# Nanobody variants against Streptomyces 3-hydroxyisobutyrate dehydrogenase

The target is 3-hydroxyisobutyrate dehydrogenase from Streptomyces.

Target sequence: MSGTNRTPSSGQARPVVAVLGTGTMGEAMARNIAAAGVGLRAWNRNRAAAEPLVDAGAAVCDTPAEACQGADIVLTALSNEKVVADVMDQARDGLGGHTVWVQTCTVSPDGSRRLAELATRLNVAYVEAPLLGTKEPAVAGTLTILAASPPAGG

Starting nanobody, numbered sequentially along its chain: EVQLVESGGGVVQPGGSLRLSCAASGFDMRLSITYWYRQAAGIERELIARIFLNGYTDRVDSVKGRFTISRDNSENTMYLQMNSLRAEDTGLYYCAYLDFSIAAPDTPLIWGQGTLVTVSS

Computed backbone of the complex, before any changes:
């Protein structure tokens, strides 16, 4: 196998997930993602907390934007709404127009609305999964706020 | 509960066509990224196509021009139209959805059972 392999220029061999935030929950989710054969990119404000994910095959990145480049899904596993918003604003230049942002930390209903508005400005779809690590997993993992047009009647 | 059920597999001659279906329940397919994978004997499962929430689709180079992925929102069903089939397309075809609810502690990917496609003369 000579020359070009592993990174085809036009197609990806597997889904890519960026994990922003690698505390206890973020690291666990990242390891599960990698174990499923999904490409993993990771970022944490304290890089030392993301470095162990190299053992799982992660690309550990220096900035949120770098982590999000080429990702199908950007998963935020951060401490609160303000941190989430700040990190996603830093990720802006790495986000693709089809990327799905999966937000996992618990926020108030008003917080959810504000983050959904941010997702619109970032031109990404927004999904809340605030029950990661809780007892209500499937019920929370399907919310979307992508309103392509004003109230489609639903 | 989330469930994915593939159908439409079968035996077809080279150059033939098949249309696979992936019917979803327990989640709204419009609200998630869903994937088609295939697995040939002795090879790891590989992603071949996906459809994003906004309807954007992507396919690996080896199937571009031959396979088309689509979604019927009224039936909560994803399709894979496979044309110009080749022997190398033989394998189990799975649909998959990424589930970030960690009540599925072993893996975030949720799989269907697969549907067998055999391309042979």
């Amino acid at each position: 196998m000579s020359g070009t392999n592993r990174t085809p220029s036009s197609g990806q061999a597997r889904p890519v997930v960026a994990v922003l935030g690698t505390g206890t929950m973020g690291e666990a989710m990242a390891r599960n993602i990698a174990a499923a054969g999904v490409g993993l990119r990771a970022w944490n404000r304290n890089r030392a907390a993301a470095e162990p994910l190299v053992d799982a095959g992660a690309a550990v990145c220096d900035t949120p934007a770098e982590a999000c480049q080429g990702a199908d899904i950007v998963l935020t596993a951060l401490s609160n709404e303000k941190v989430v918003a700040d990190v996603m604003d830093q990720a802006r230049d790495g986000l693709g127009g089809h990327t799905v942002w999966v937000q996992t930390c618990t926020v108030s209903p008003d917080g959810s609305r504000r983050l959904a508005e941010l997702a619109t400005r970032l031109n990404v779809a927004y999904v809340e999964a605030p029950l990661l690590g809780t007892k209500e997993p499937a019920v929370a993992g399907t919310l979307t706020i992508l309103a392509a047009s004003p109230p489609a009647g639903g | 509960e989330v469930q994915l059920v593939e159908s439409g597999g079968g035996v077809v001659q080279p150059g033939g066509s098949l249309r696979l279906s992936c019917a979803a329940s327990g989640f709204d397919m419009r609200l998630s990224i869903t994937y088609w994978y295939r697995q040939a004997a002795g090879i790891e499962r590989e992603l071949i196509a996906r459809i994003f929430l906004n309807g954007y689709t992507d396919r690996v180079d080896s199937v571009k021009g031959r396979f088309t992925i689509s979604r019927d929102n009224s039936e909560n069903t994803m399709y894979l139209q496979m044309n110009s089939l080749r022997a190398e397309d033989t394998g189990l075809y799975y649909c998959a959805y990424l589930d970030f609810s960690i009540a599925a502690p072993d893996t975030p990917l949720i799989w269907g059972q697969g549907t067998l496609v055999t391309v042979s003369s």

All structures and binding outcomes here are computed predictions, with no measurements behind them.

## Across the CDR loops

The first variant combines F27L and L109W and ranks far worse than the starting design, which remains the parent. Binder Phe27 in CDR1 has no steady target contact, while Leu109 in CDR3 rests against target Val38. The model cannot place the variant reliably. Tryptophan may be too bulky here, or Phe27 may support the shape of CDR1, but the two effects cannot be separated.

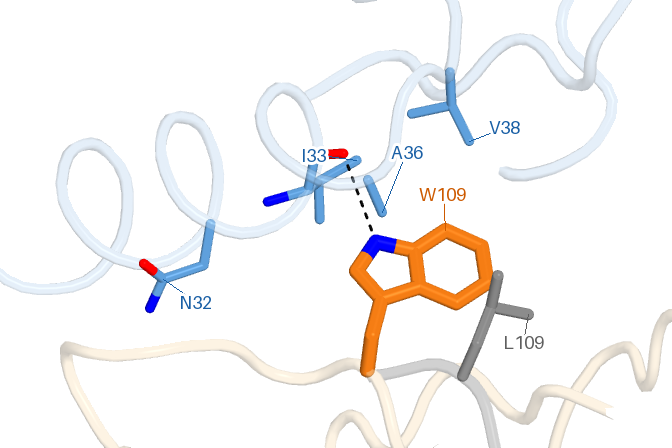
L109W beside target Asn32, Ile33, Ala36 and Val38, with the old side chain gray, the new one orange and the target's residues blue. Throughout, dashed lines are the polar contacts of just the one model drawn; the text goes by what most predictions agree on, which may be fewer bonds.

N54D with I102M is predicted to strengthen binding, and this variant becomes the parent. Binder Asn54 in CDR2 only grazes target Gly97 and His98, whereas Asp54 lies against His98 and hydrogen-bonds to it. In CDR3, Ile102 brushes target Leu132, and Met102 finds no steady partner. Engaging His98 is the likelier source of the gain, although neither mutation is tested alone.

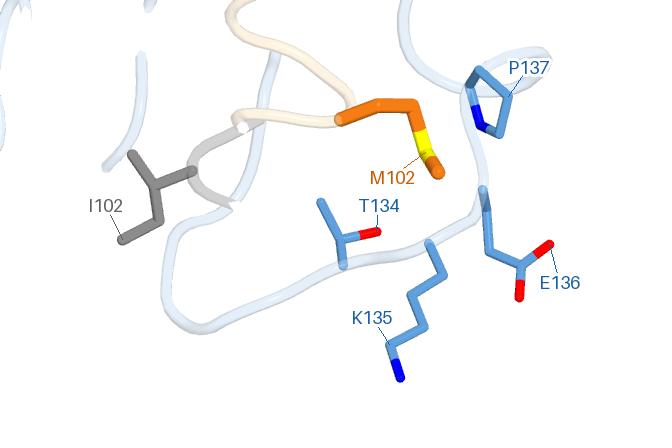
I102M near target Thr134, Lys135, Glu136 and Pro137, with the old binder laid onto the new pose.

Pairing I33H with D106S comes out behind in the prediction. Binder Ile33 in CDR1 sits against target Asp72, Ile73 and Val100. Histidine adds a hydrogen bond to the Asp72 backbone but loses Ile73, suggesting that a polar ring suits these hydrophobic strand residues poorly. Binder Ser106 gives up aspartate's faint contact with target Asn32. As the pose shifts, binder Pro105 also loses its backbone hydrogen bond to Asn32, and binder Arg50 its packing against Asp72.

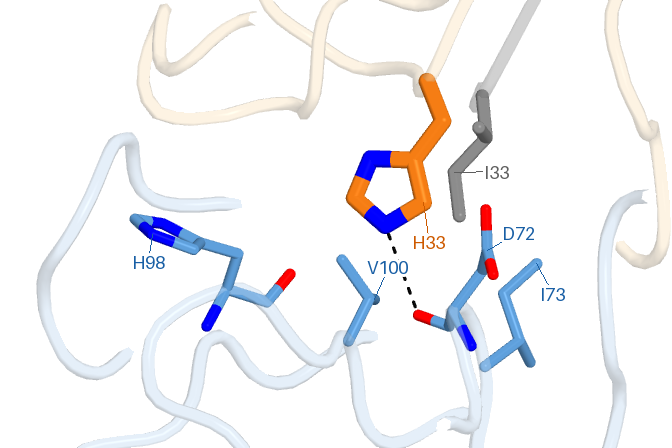
I33H among target Asp72, Ile73, His98 and Val100.

The variant carrying Y56Q and P108K is predicted to bind more weakly than the parent. Binder Tyr56 in CDR2 leans on target His98, and Pro108 in CDR3 fits against the target helix at Asn32, Ile33 and Ala36. Neither replacement holds a contact, plausibly because flexible polar chains substitute poorly for rings. In the shifted pose, binder Thr107 reaches target Ile33, but binder Phe100 leaves it and binder Phe52 leaves target Asp72.

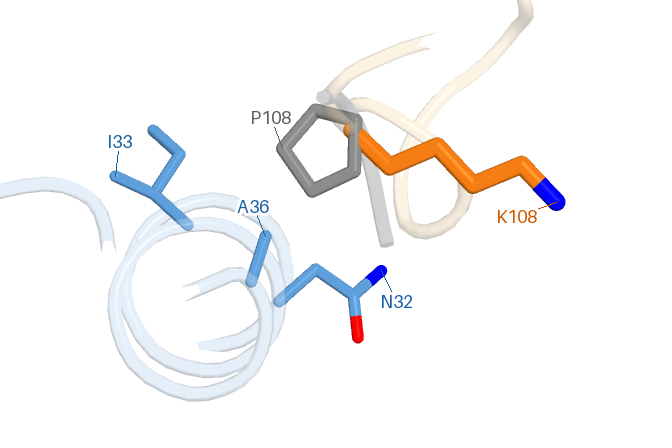
P108K facing target Asn32, Ile33 and Ala36.

## CDR1 and CDR2 around target Asp72

Y35N alone makes the nanobody far less likely to bind, by the model. Binder Tyr35 in CDR1 both packs against target Pro15 and hydrogen-bonds to target Asp72, and no dependable pose emerges without it. Asparagine can also form hydrogen bonds, but it probably lacks the reach and the flat surface to serve both partners.

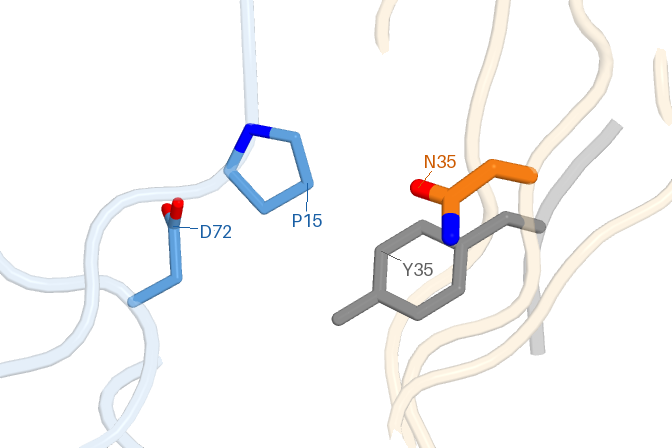
Y35N next to target Pro15 and Asp72.

I33V together with Y56Q ranks far worse. The parent's Ile33 touches target Asp72, Ile73 and Val100, and its Tyr56 covers target His98, while the variant has no trustworthy placement. Valine is only one carbon smaller but may underfill the site. Both variants containing Y56Q fall behind, which hints that the tyrosine matters without isolating its role.

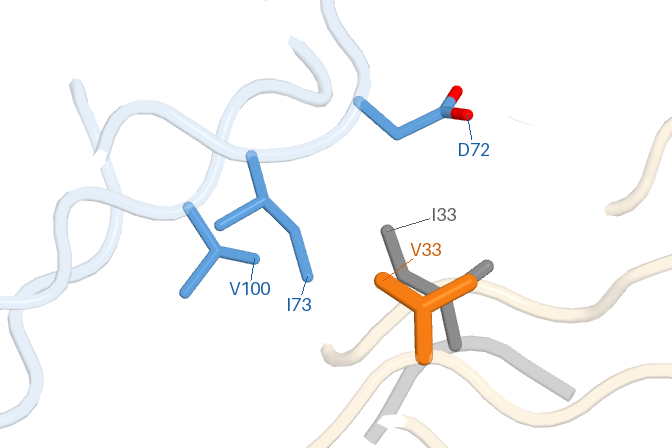
I33V beside target Asp72, Ile73 and Val100.

F52H is predicted to weaken binding greatly. Binder Phe52 in CDR2 lies against target Asp72 and His98, and histidine leaves the model unable to settle on a complex. Although both partners are polar, the position appears to need a broad nonpolar face that the smaller, more polar ring does not supply.

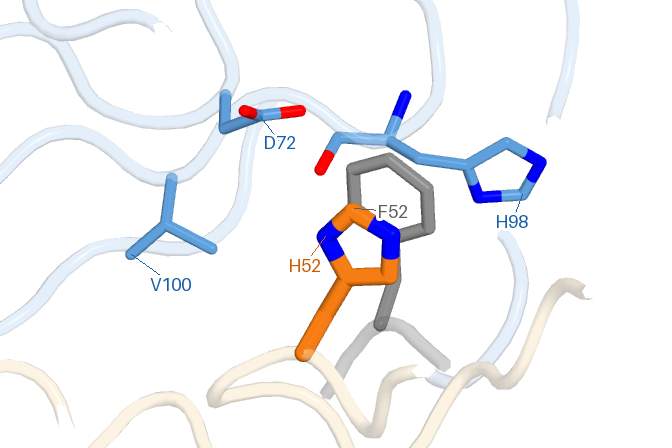
F52H with target Asp72, His98 and Val100.

## The target's helix, strands and neighboring loops

With L31I and P108D, the design comes out behind the parent. Binder Leu31 in CDR1 contacts target Ile145, but isoleucine, which branches nearer the backbone, does not. Binder Asp108 keeps none of proline's contacts with target Asn32, Ile33 and Ala36. The pose moves, drawing binder Phe100 away from target Val17 and Ile33. Lost nonpolar packing at either mutated site could explain the result.

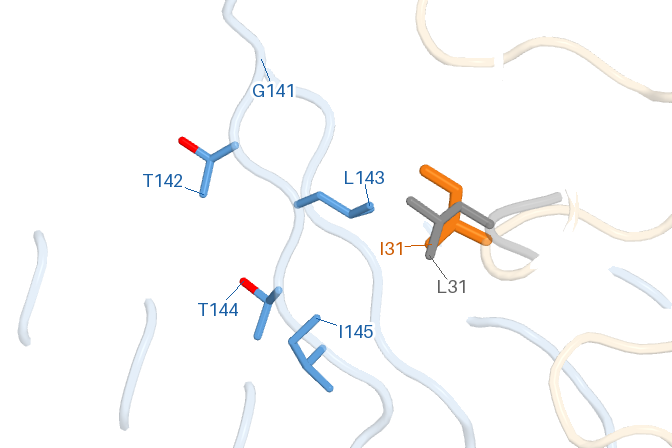
L31I alongside target Gly141, Thr142, Leu143, Thr144 and Ile145.

A variant with R50W and M102Y is predicted to bind far more weakly. Binder Arg50 in CDR2 lies against target Asp72 and forms a salt bridge with it, while binder Met102 has no steady contact to lose. No reliable pose results. Replacing the positive charge with a bulky neutral ring is the likelier cause, though the tyrosine could contribute.

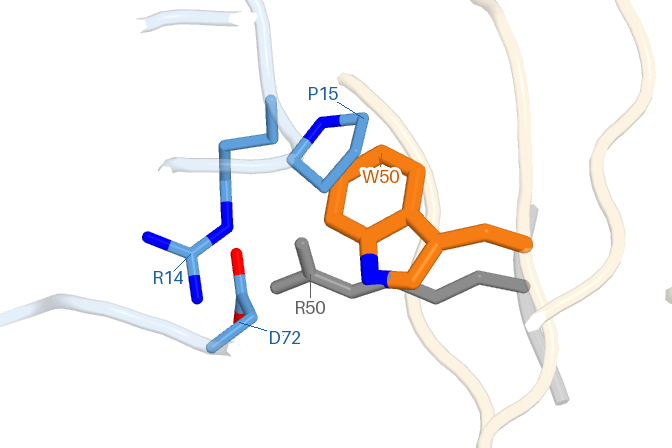
R50W near target Arg14, Pro15 and Asp72.

P108E on its own ranks worse. Glutamate keeps proline's contact with target Asn32 but loses Ile33 and Ala36, and the shifted pose carries binder Phe100 from target Ile33 to Val102. This isolates position 108 and suggests that the largely nonpolar helix face prefers compact, rigid proline to a charged chain. The lysine and aspartate variants fit that reading.

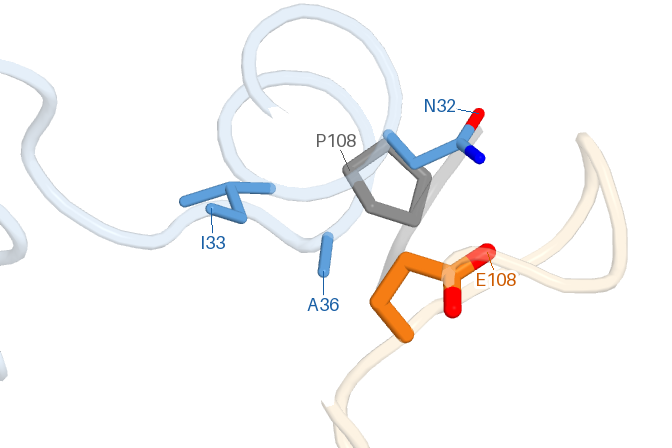
P108E opposite target Asn32, Ile33 and Ala36.

Combining F100V with P108E is predicted to weaken binding relative to the parent. Binder Phe100 in CDR3 spans a hydrophobic patch of target Val17, Ile33, Ile73 and Leu75, of which valine reaches only Leu75. Binder Glu108 merely skims target Ala36 in the altered pose. Valine looks too small for the patch, but P108E already falls behind alone, so the cost of F100V is uncertain.

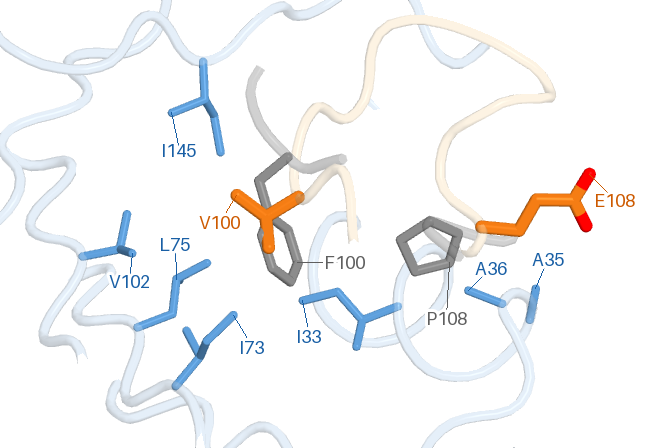
F100V and P108E with target Ile33, Ala35, Ala36, Ile73, Leu75, Val102 and Ile145.

L98G comes out far behind in the prediction. Binder Leu98, at the base of CDR3, touches target Ile73, and the glycine variant cannot be positioned with confidence. Removing the side chain may leave a cavity and loosen the loop, so the damage could extend beyond that contact.

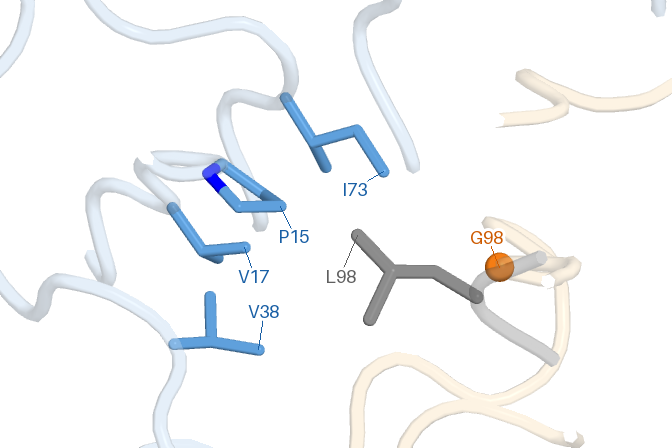
L98G near target Pro15, Val17, Val38 and Ile73, with the variant laid onto the parent's pose.

## The middle of CDR2 and the flank of CDR3

L53P ranks better and is carried forward alongside N54D and I102M. Leucine and proline at this CDR2 position both rest on target Val100. Elsewhere, binder Phe100 gains target Val102, while binder Arg50 loses its packing against target Asp72. These contacts do not clearly explain the gain, though proline may hold the loop in a favorable shape.

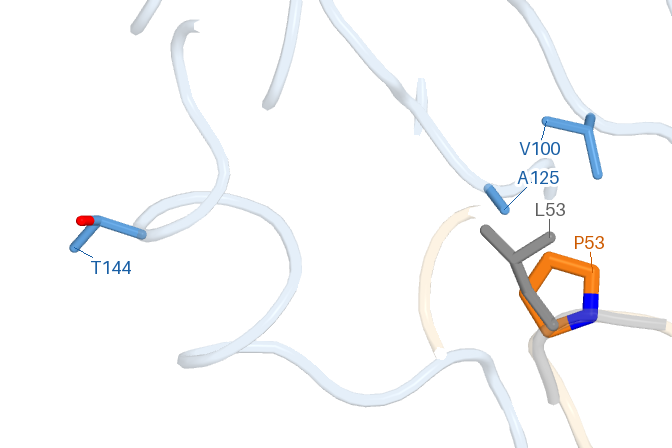
L53P beside target Val100, Ala125 and Thr144.

T107Q with L109G is far less likely to bind than the new parent, by the model. Binder Thr107 and Leu109 lightly touch target Ala36, and Leu109 also grazes Val38. The variant adopts a different pose, with Gln107 brushing target Leu146 and Gly109 brushing target Ser149 and Pro151. Such faint contacts hardly account for so large a drop, and a change in the shape of CDR3 may be responsible.

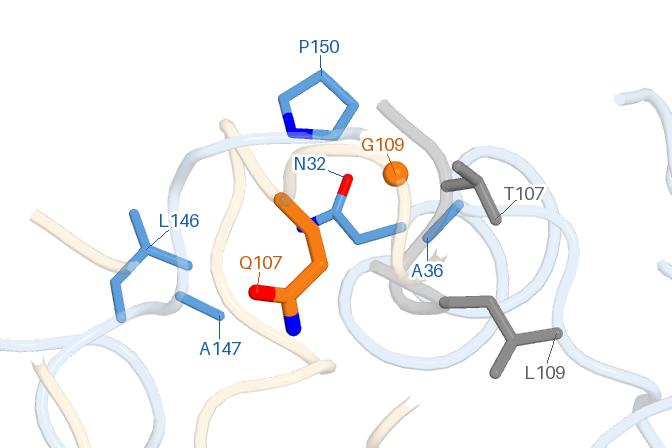
L109G and T107Q with target Asn32, Ala36, Leu146, Ala147 and Pro150, the old binder laid onto the new pose.

The variant with D54N and T107V is predicted to bind more tightly, and both mutations are kept. Back at binder position 54, asparagine retains the packing and hydrogen bond with target His98, loses Pro151 and adds a hydrogen bond to the Gly97 backbone. A negative charge therefore seems unnecessary here.

Where binder Thr107 only skims target Ala36, Val107 nestles against target Met29 and Ile33, plausibly because a methyl in place of a hydroxyl suits these nonpolar helix residues. As the pose shifts, binder Ala104, Pro105 and Arg50 gain packing against target Met25, Ala28 and Asp72, respectively. Binder Leu98, Phe100 and Pro108 in turn release target Ile73, Ile33 and Asn32. Neither mutation can take sole credit.

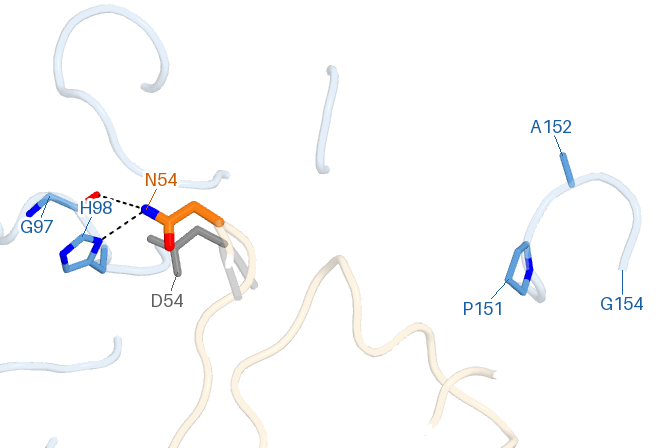
D54N among target Gly97, His98, Pro151, Ala152 and Gly154.

## The whole interface

This last variant is the best overall and ranks far better than the start, with a confidently predicted interface. Its net mutations are L53P, I102M and T107V.

Final sequence: EVQLVESGGGVVQPGGSLRLSCAASGFDMRLSITYWYRQAAGIERELIARIFPNGYTDRVDSVKGRFTISRDNSENTMYLQMNSLRAEDTGLYYCAYLDFSMAAPDVPLIWGQGTLVTVSS

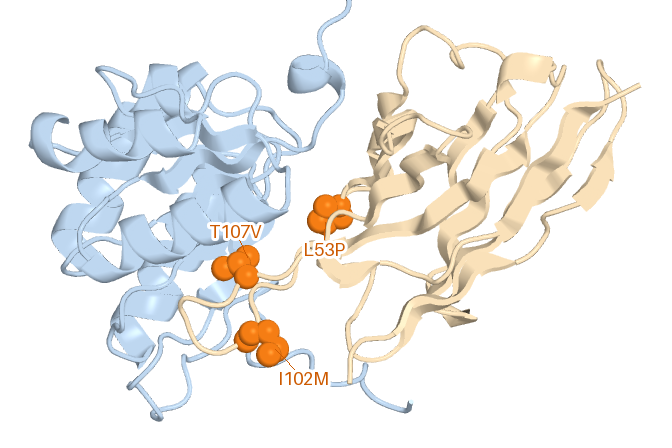
The final complex, with the target pale blue, the binder pale orange and the side chains changed by L53P, I102M and T107V as orange spheres.

The predictions favor surrounding target Asp72 with a positive charge at binder position 50, a hydrogen-bonding aromatic at 35, a nonpolar ring at 52 and isoleucine at 33. Target His98 is best served by binder Tyr56 and a hydrogen-bonding residue at 54. Binder Pro53 covers target Val100 and Ala125, and binder Leu31 meets target Ile145. The nanobody's framework adds Tyr37 against target Pro15 and Leu47 against target Ala13 and Arg14.

In CDR3, the predictions favor a large hydrophobic residue at 100, over target Ile73, Leu75 and Val102, and compact nonpolar residues at 104, 105 and 107, along the target helix from Met25 to Ile33. Binder Leu98, Pro108 and Leu109 are worth keeping, perhaps as much for loop shape as for contact. The changes to avoid are charge at 108, glycine at 98 and smaller polar replacements at 35 or 52. Paired mutations also argue, less firmly, against disturbing binder Ile33, Arg50, Tyr56 or Leu109.